This site on bacterial gluconokinase, the enzyme that phosphorylates gluconate, sets a binder a mixed chemical problem. Acidic side chains, basic side chains, exposed backbone and hydrophobic patches lie close together, and a single small protein has to complement them all. The structures and outcomes described here are model predictions, so experiments could tell a different story.

Target sequence: MIVLVMGVSGAGKTTVGARLARELGWELVDADDFHPAANIEKMRAGKPLDDRDRAPWIAALAARIRQLLDEGRGAVIACSALKAAYRAQLLVDPARMRLVHLTGDPALIAARLSARKDHFMPPGLLSTQLAALEPPEDAIRADVGGTPEEIVAAVRRALGV

Starting binder, a 71-residue minibinder: QTEEEREFDREYDKQIRFGQRMAEEYEGSPKIHSVILDYINRFKDLKRRGASLKELMELFEQFLAFLITAQ

The predicted pose of the binder on its target:
Amino acid sequence: MIVLVMGVSGAGKTTVGARLARELGWELVDADDFHPAANIEKMRAGKPLDDRDRAPWIAALAARIRQLLDEGRGAVIACSALKAAYRAQLLVDPARMRLVHLTGDPALIAARLSARKDHFMPPGLLSTQLAALEPPEDAIRADVGGTPEEIVAAVRRALGV
Amino acid sequence: QTEEEREFDREYDKQIRFGQRMAEEYEGSPKIHSVILDYINRFKDLKRRGASLKELMELFEQFLAFLITAQ
């Protein structure tokens, strides 16, 4: 089984994903590690990525997912996956894959992203991601309001693992 | 010290703290984390060079665009 953990920045994809993978003895795959160098260079320059830039990133991640499936390995994939078209490409074998959407109170997500001392949160960071989110209809919804332990326990119950 | 210099220092302190929080958020994503550290160093370089408030705010807008794009 491969589990794709999606959501906006600050929803806890890496924290929840890492704990889930550790509890199951599965690999954690972070989608951000699959960006080609050209994408990293554009990001470093403050330039936006378009669909042409993201195509090789999504293809590389999909290839890794297919390899894990072919090897019979369990894994957790941490990926924002905000667009339905990207999710469709990453769900290479829907019968052997599950989608988990970390979602909940935007105020809680914003608090997690803010600077600790002064709670500074730049305008537009979270709202732009929420506007880009195309919510999945068939995902396991995991509320971000609990501790990582509670969230992972709920996700495991829903997955039957 | 001018009002612009005082505002620069206030904005700089906020931006550095936020940059450090983002470095913590992406600690598990080495490629993204390295870009965050590069931005933090560029903020520090602006302060060291006595750059303008406009230059600071423009760099911060680039940093936000990066964080939005890094999906």

The binder has three helices. Helix 1 runs along the target's R112 to P122 stretch, the following loop and helix 2 face the target's D30 to G46 region, and helix 3 reaches from target P122 and L125 across to P48 and R54. Each candidate is made from the best design so far, called the parent, and is compared with it. Mutations always refer to the binder.

## Candidate 1: S29T

Predicted binding of the S29T variant shows a large loss relative to the parent. S29, in the loop after helix 1, hydrogen bonds to target D30 and rests against target D32. With threonine, the binder cannot be placed reliably. The hydroxyl is retained, so the added methyl may crowd the site or strain the loop.

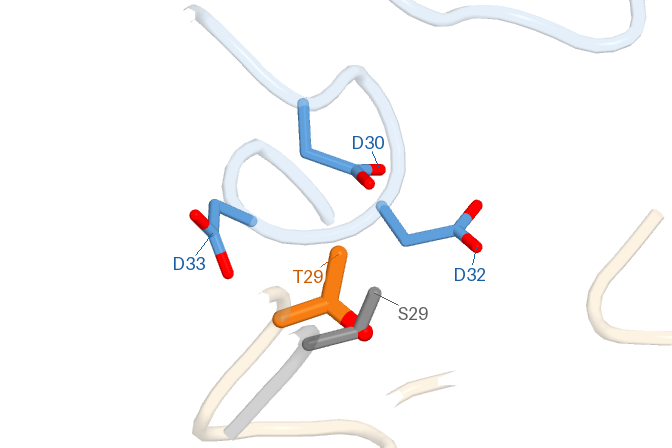
S29T beside target D30, D32 and D33, with the old side chain gray, the new one orange and target residues blue. Dashes in these pictures mark polar contacts in a single prediction; the text follows the consensus of the predictions, so the two can differ.

## Candidate 2: S34V

Variant S34V is predicted to lower affinity. S34, in helix 2, only grazes target R44, and valine makes no lasting contact. Binder Y39 and R42 lose hydrogen bonds to the backbone of target M43 and R44, respectively. A branched, nonpolar side chain may subtly change how this helix sits.

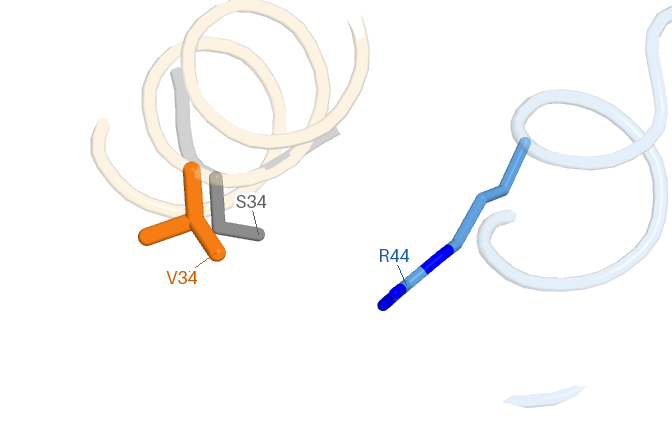
S34V and target R44.

## Candidate 3: E24R

Introduce E24R and modelled binding declines. E24, in helix 1, forms a salt bridge with target R116. Arginine removes that pairing and finds no stable partner, while binder R21 and E25 lose contact with target A115 and L113. This basic stretch of the target appears to prefer an acid opposite it.

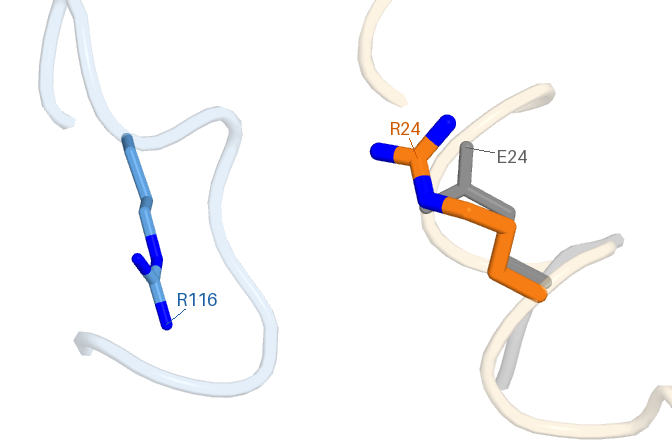
E24R and target R116.

## Candidate 4: I68Q

I68Q is predicted to be favorable for binding. Near the end of helix 3, I68 touches target T128. Glutamine keeps that contact and also reaches target L125, and binder V35 picks up target M43. A longer, flexible side chain with a polar tip may suit this partly polar surface better than isoleucine. I68Q is carried forward.

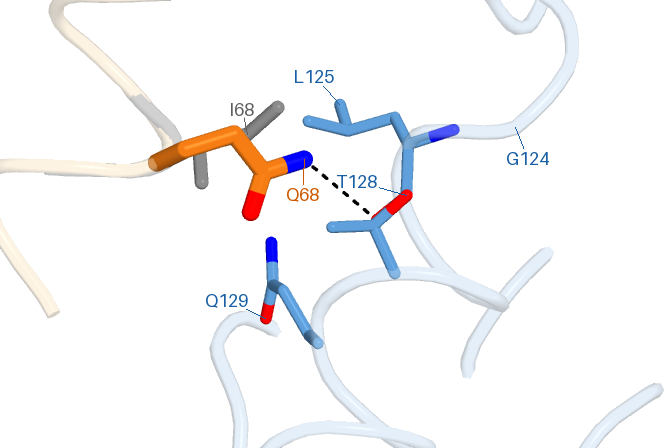
I68Q with target G124, L125, T128 and Q129.

## Candidate 5: T69E

The T69E variant is expected to bind less tightly than the parent. T69, in helix 3, lies against target P48 and L49, and its backbone hydrogen bonds to target R54. Glutamate keeps the packing, adds target M43 and forms a salt bridge with R54. However, binder S29 loses its contacts with target D32, and binder I32 loses M43. Accommodating the long side chain may cost more than the charge pair returns.

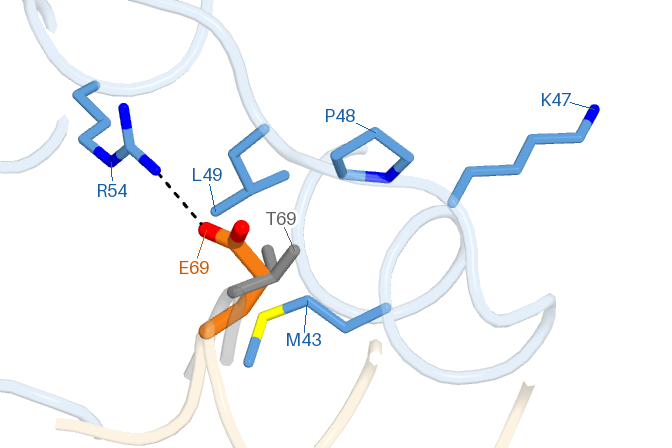
T69E with target M43, P48, L49 and R54.

## Candidate 6: L64Y

For L64Y, the computed result is a large loss of binding. L64, in helix 3, sits against target P122. Tyrosine keeps this contact and hydrogen bonds to the backbone of target P123, G124 and L125. Elsewhere, the salt bridge from binder E24 to target R116 and the hydrogen bond from binder S29 to target D32 disappear. The bulky ring may gain its local contacts by displacing the rest of the binder.

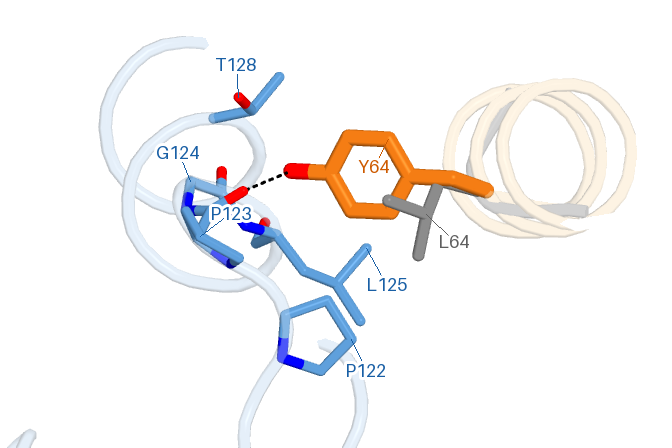
L64Y with target P122, P123, G124 and L125.

## Candidate 7: F60L

Variant F60L is modelled as strongly affinity-lowering. F60, in helix 3, nestles against target F120 and P122, a natural match for an aromatic ring. Leucine holds neither, apparently lacking the reach. Binder R21 also loses target S114 and A115, and a new salt bridge between binder R17 and target D118 does not make up the difference.

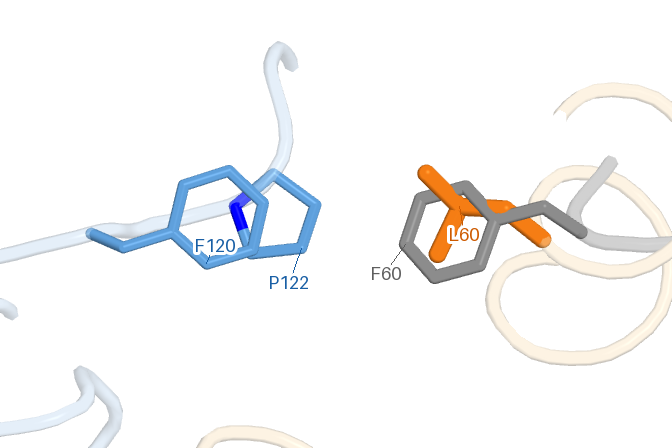
F60L with target F120 and P122.

## Candidate 8: K14E and R17M

Introduce K14E and R17M together and predicted binding falls steeply. Both positions are in helix 1, where K14 lies against target F120 and R17 is near the like-charged target K117. The variant yields no trustworthy bound structure. Removing positive charge and adding an acid near target D118 may outweigh any relief of repulsion, but the effects of the two mutations cannot be separated.

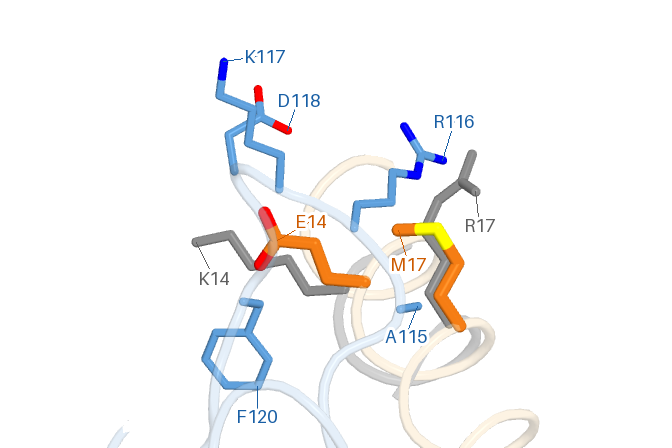
K14E and R17M with target R116, K117, D118 and F120.

## Candidate 9: S34K

S34K is predicted to be highly unfavorable for binding. In this parent, S34 hydrogen bonds to target R44. Lysine loses that bond and brings a positive charge near the arginine, which is a plausible source of the damage. Binder D38 gains a salt bridge with R44, but binder V35 slips off target M43.

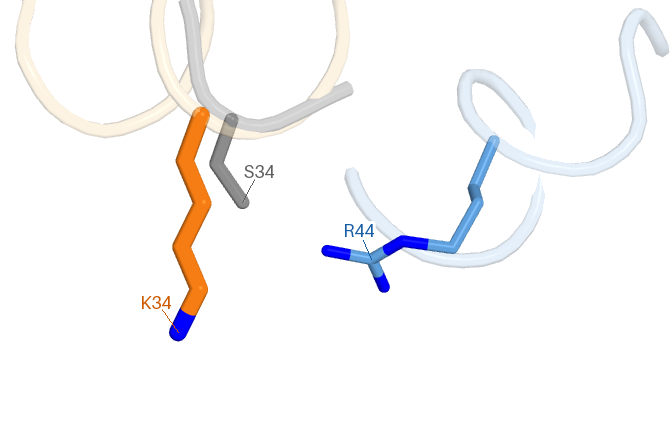
S34K and target R44.

## Candidate 10: V35A and L64F

The variant with V35A and L64F is expected to bind far less tightly than the parent. V35, in helix 2, covers target M43 and R44, while L64 meets target P122. After the changes, no dependable binding arrangement emerges. Alanine offers less nonpolar surface, and phenylalanine recalls the bulk of L64Y, so either mutation or both could be responsible.

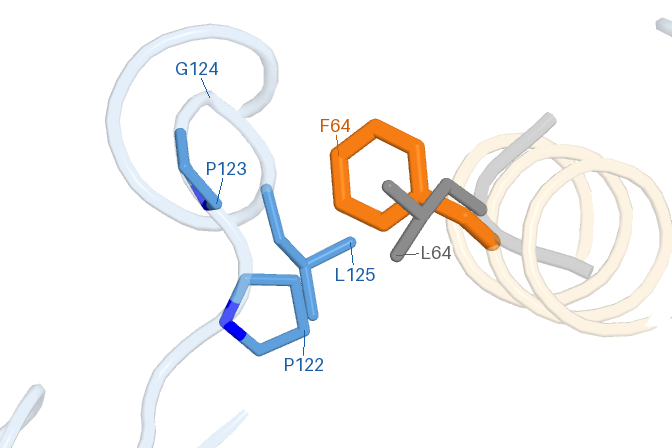
L64F with target P122, P123, G124 and L125.

## Candidate 11: E24R and S29N

With E24R and S29N combined, computed binding drops far below the parent's. The mutations replace the glutamate paired with target R116 and the serine that hydrogen bonds to target D30 and D32, and the binder's position becomes uncertain. E24R alone gives a smaller loss in an earlier parent, which suggests that asparagine adds to the harm, though S29N is not tested alone.

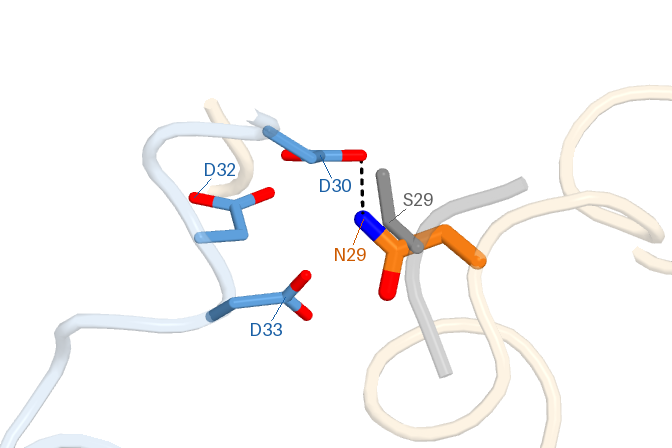
S29N with target D30, D32 and D33.

## Candidate 12: T69D

Variant T69D is predicted to enhance affinity. Aspartate gives up threonine's contact with target P48 but forms a salt bridge with target R54, hydrogen bonds to the backbone of target L49 and touches target M43. Binder R17 also pairs with target D118, although S29 loses its hydrogen bond to target D32.

Glutamate reaches R54 too, so charge alone cannot explain the gain. The shorter acid probably fits better, engaging the L49 backbone while leaving binder I32 against M43. T69D is carried forward.

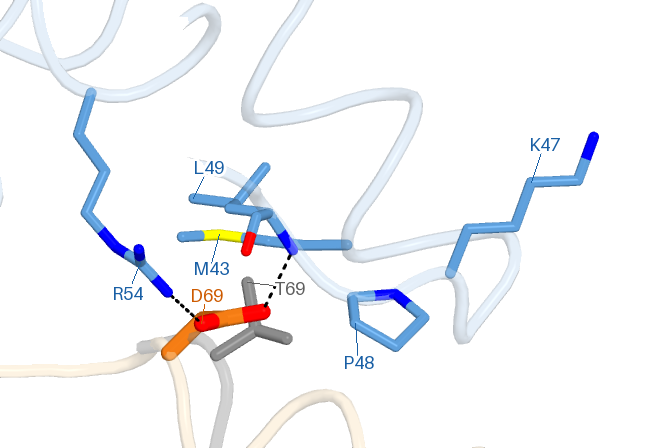
T69D with target M43, P48, L49 and R54.

## Candidate 13: A65I and Q71N

Introduce A65I and Q71N and modelled binding improves. A65, in helix 3, hardly reaches target G46, whereas isoleucine spreads across target G46, K47 and P48. The C-terminal Q71 already engages target D32 and S80. Asparagine retains these partners, touches target C79, and adds hydrogen bonds to target D30 and the backbone of target A78. Binder Y26 loses its hydrogen bond to target S9.

Fuller packing and a better-placed amide are both plausible contributors, but neither mutation is tested separately. Both are carried forward.

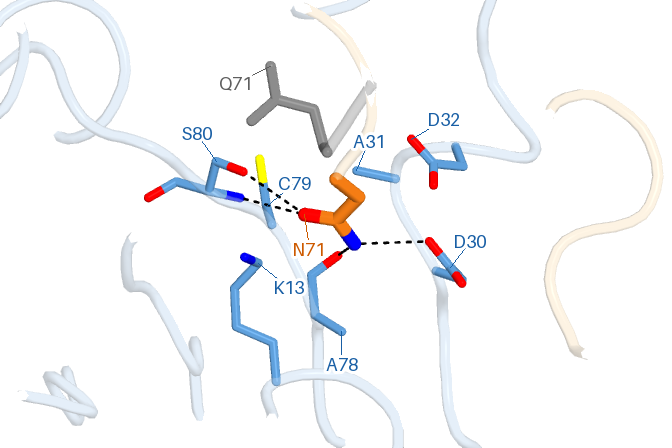
Q71N with target D30, D32, A78, C79 and S80.

## Candidate 14: I32H

I32H is predicted to be very unfavorable for binding. Binder I32, in helix 2, sits against target D32 and M43. Histidine keeps both contacts and adds a hydrogen bond to D32. Meanwhile, binder N71 loses its hydrogen bond to target D30 and its packing against D32, and binder Q68 loses a hydrogen bond to target Q129. The ring may be disturbing the fit of the binder's C-terminal end.

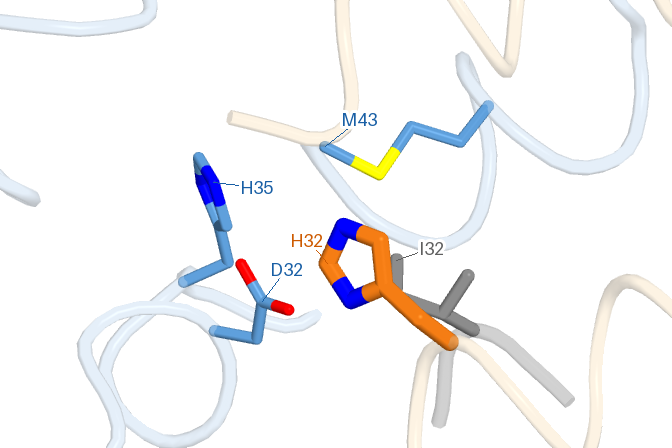
I32H with target D32, H35 and M43.

## Candidate 15: Y26F

The Y26F variant is expected to bind about as well as the parent. Y26, at the end of helix 1, now only brushes target S9 and D32, and phenylalanine still brushes D32. With the hydrogen bond to S9 already gone, the hydroxyl seems dispensable. The parent is retained.

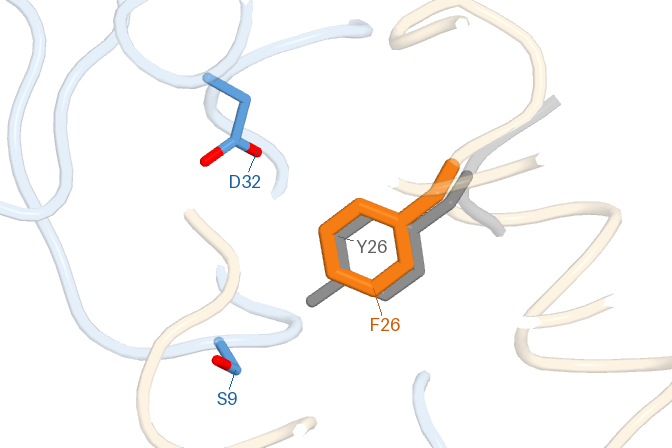
Y26F with target S9 and D32.

## Candidate 16: Q62K

For Q62K, computed binding is on a par with the parent's. Glutamine and lysine at this helix 3 position both lean against target G46, a contact that probably depends little on the side chain's tip. Elsewhere, binder S34 gains a hydrogen bond to target R44 while binder N71 loses one to target S80. Q62 stays.

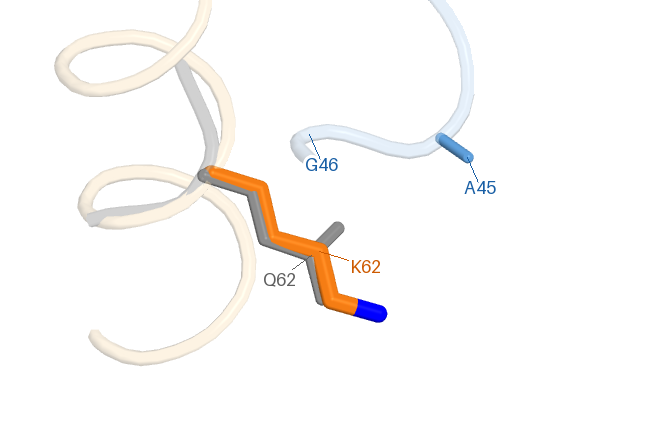
Q62K with target A45 and G46.

## Candidate 17: S34N

Variant S34N is predicted to preserve affinity. S34 only skims target R44 in this parent, and asparagine has no persistent target contact. Since valine and lysine also lack such contact yet fare worse, the position seems to need a small, neutral, polar residue more than any particular bond. The mutation is not adopted.

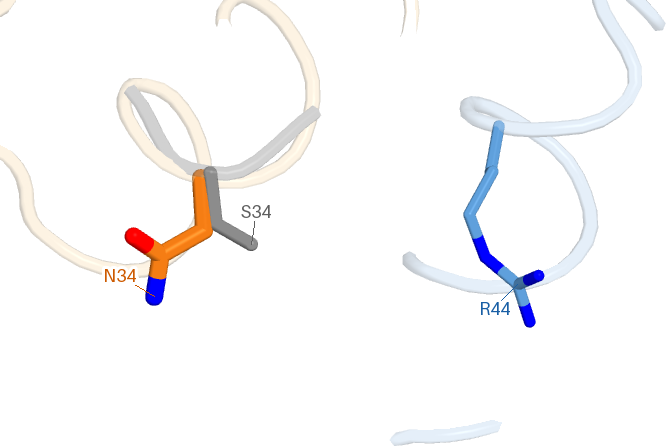
S34N and target R44.

## Candidate 18: Q15A and E25R

Introduce Q15A and E25R, both in helix 1, and predicted binding hardly shifts. Neither glutamine nor alanine at position 15 engages the target. E25 is marginally in contact with target G10, whereas arginine hydrogen bonds to the backbone of target R112. Binder R21 loses its own bond to that backbone, so the change looks like a swap of donors. Neither mutation is kept.

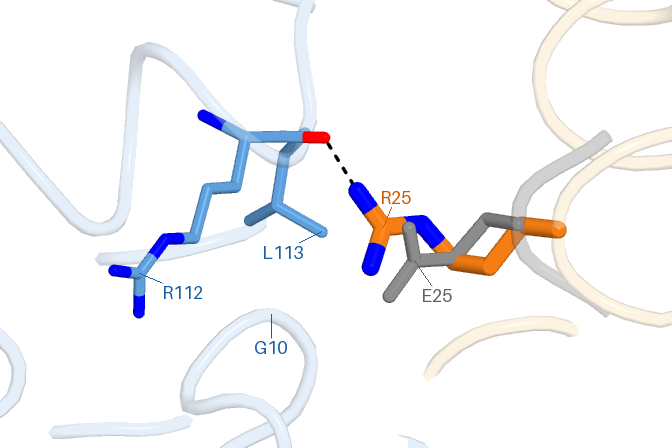
E25R with target G10, R112 and L113.

## The resulting design

The best design overall is candidate 13, which carries A65I, I68Q, T69D and Q71N. It is predicted to bind far better than the starting binder, and its interface is modelled with confidence.

Final binder: QTEEEREFDREYDKQIRFGQRMAEEYEGSPKIHSVILDYINRFKDLKRRGASLKELMELFEQFLIFLQDAN

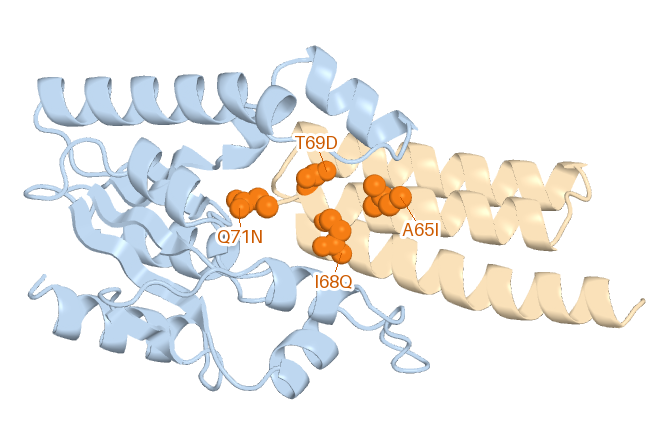
The final complex, with the target pale blue, the binder pale orange and side chains that differ from the start as orange spheres.

## What the target wants

The predictions favor a binder whose C-terminal end combines close packing with well-placed polar groups. That means glutamine at 68 beside target L125, T128 and Q129, and a short acid at 69 for target R54 and the L49 backbone. Isoleucine at 65, over target G46 to P48, and asparagine at 71, among target D30, D32 and S80, are supported as a pair.

Elsewhere they favor keeping the starting chemistry: an aromatic ring at 60 against target F120 and P122, leucine at 64, isoleucine at 32, serine at 29 for target D30, and an acid at 24 for target R116. Position 34 accepts serine or asparagine, and positions 26 and 62 tolerate the substitutions tried. Binder K14, R17 and V35 are worth keeping, though they are changed only in combinations. Binder F18, R21, K31, Y39, R42, F66 and L67 also carry the modelled interface but are untested.

The changes to avoid are positive charge at 24 or 34, valine at 34, larger side chains at 29, histidine at 32, leucine at 60, aromatic bulk at 64 and the longer acid at 69. A new hydrogen bond or salt bridge is not enough by itself, and in these predictions it can accompany weaker binding when established contacts elsewhere give way.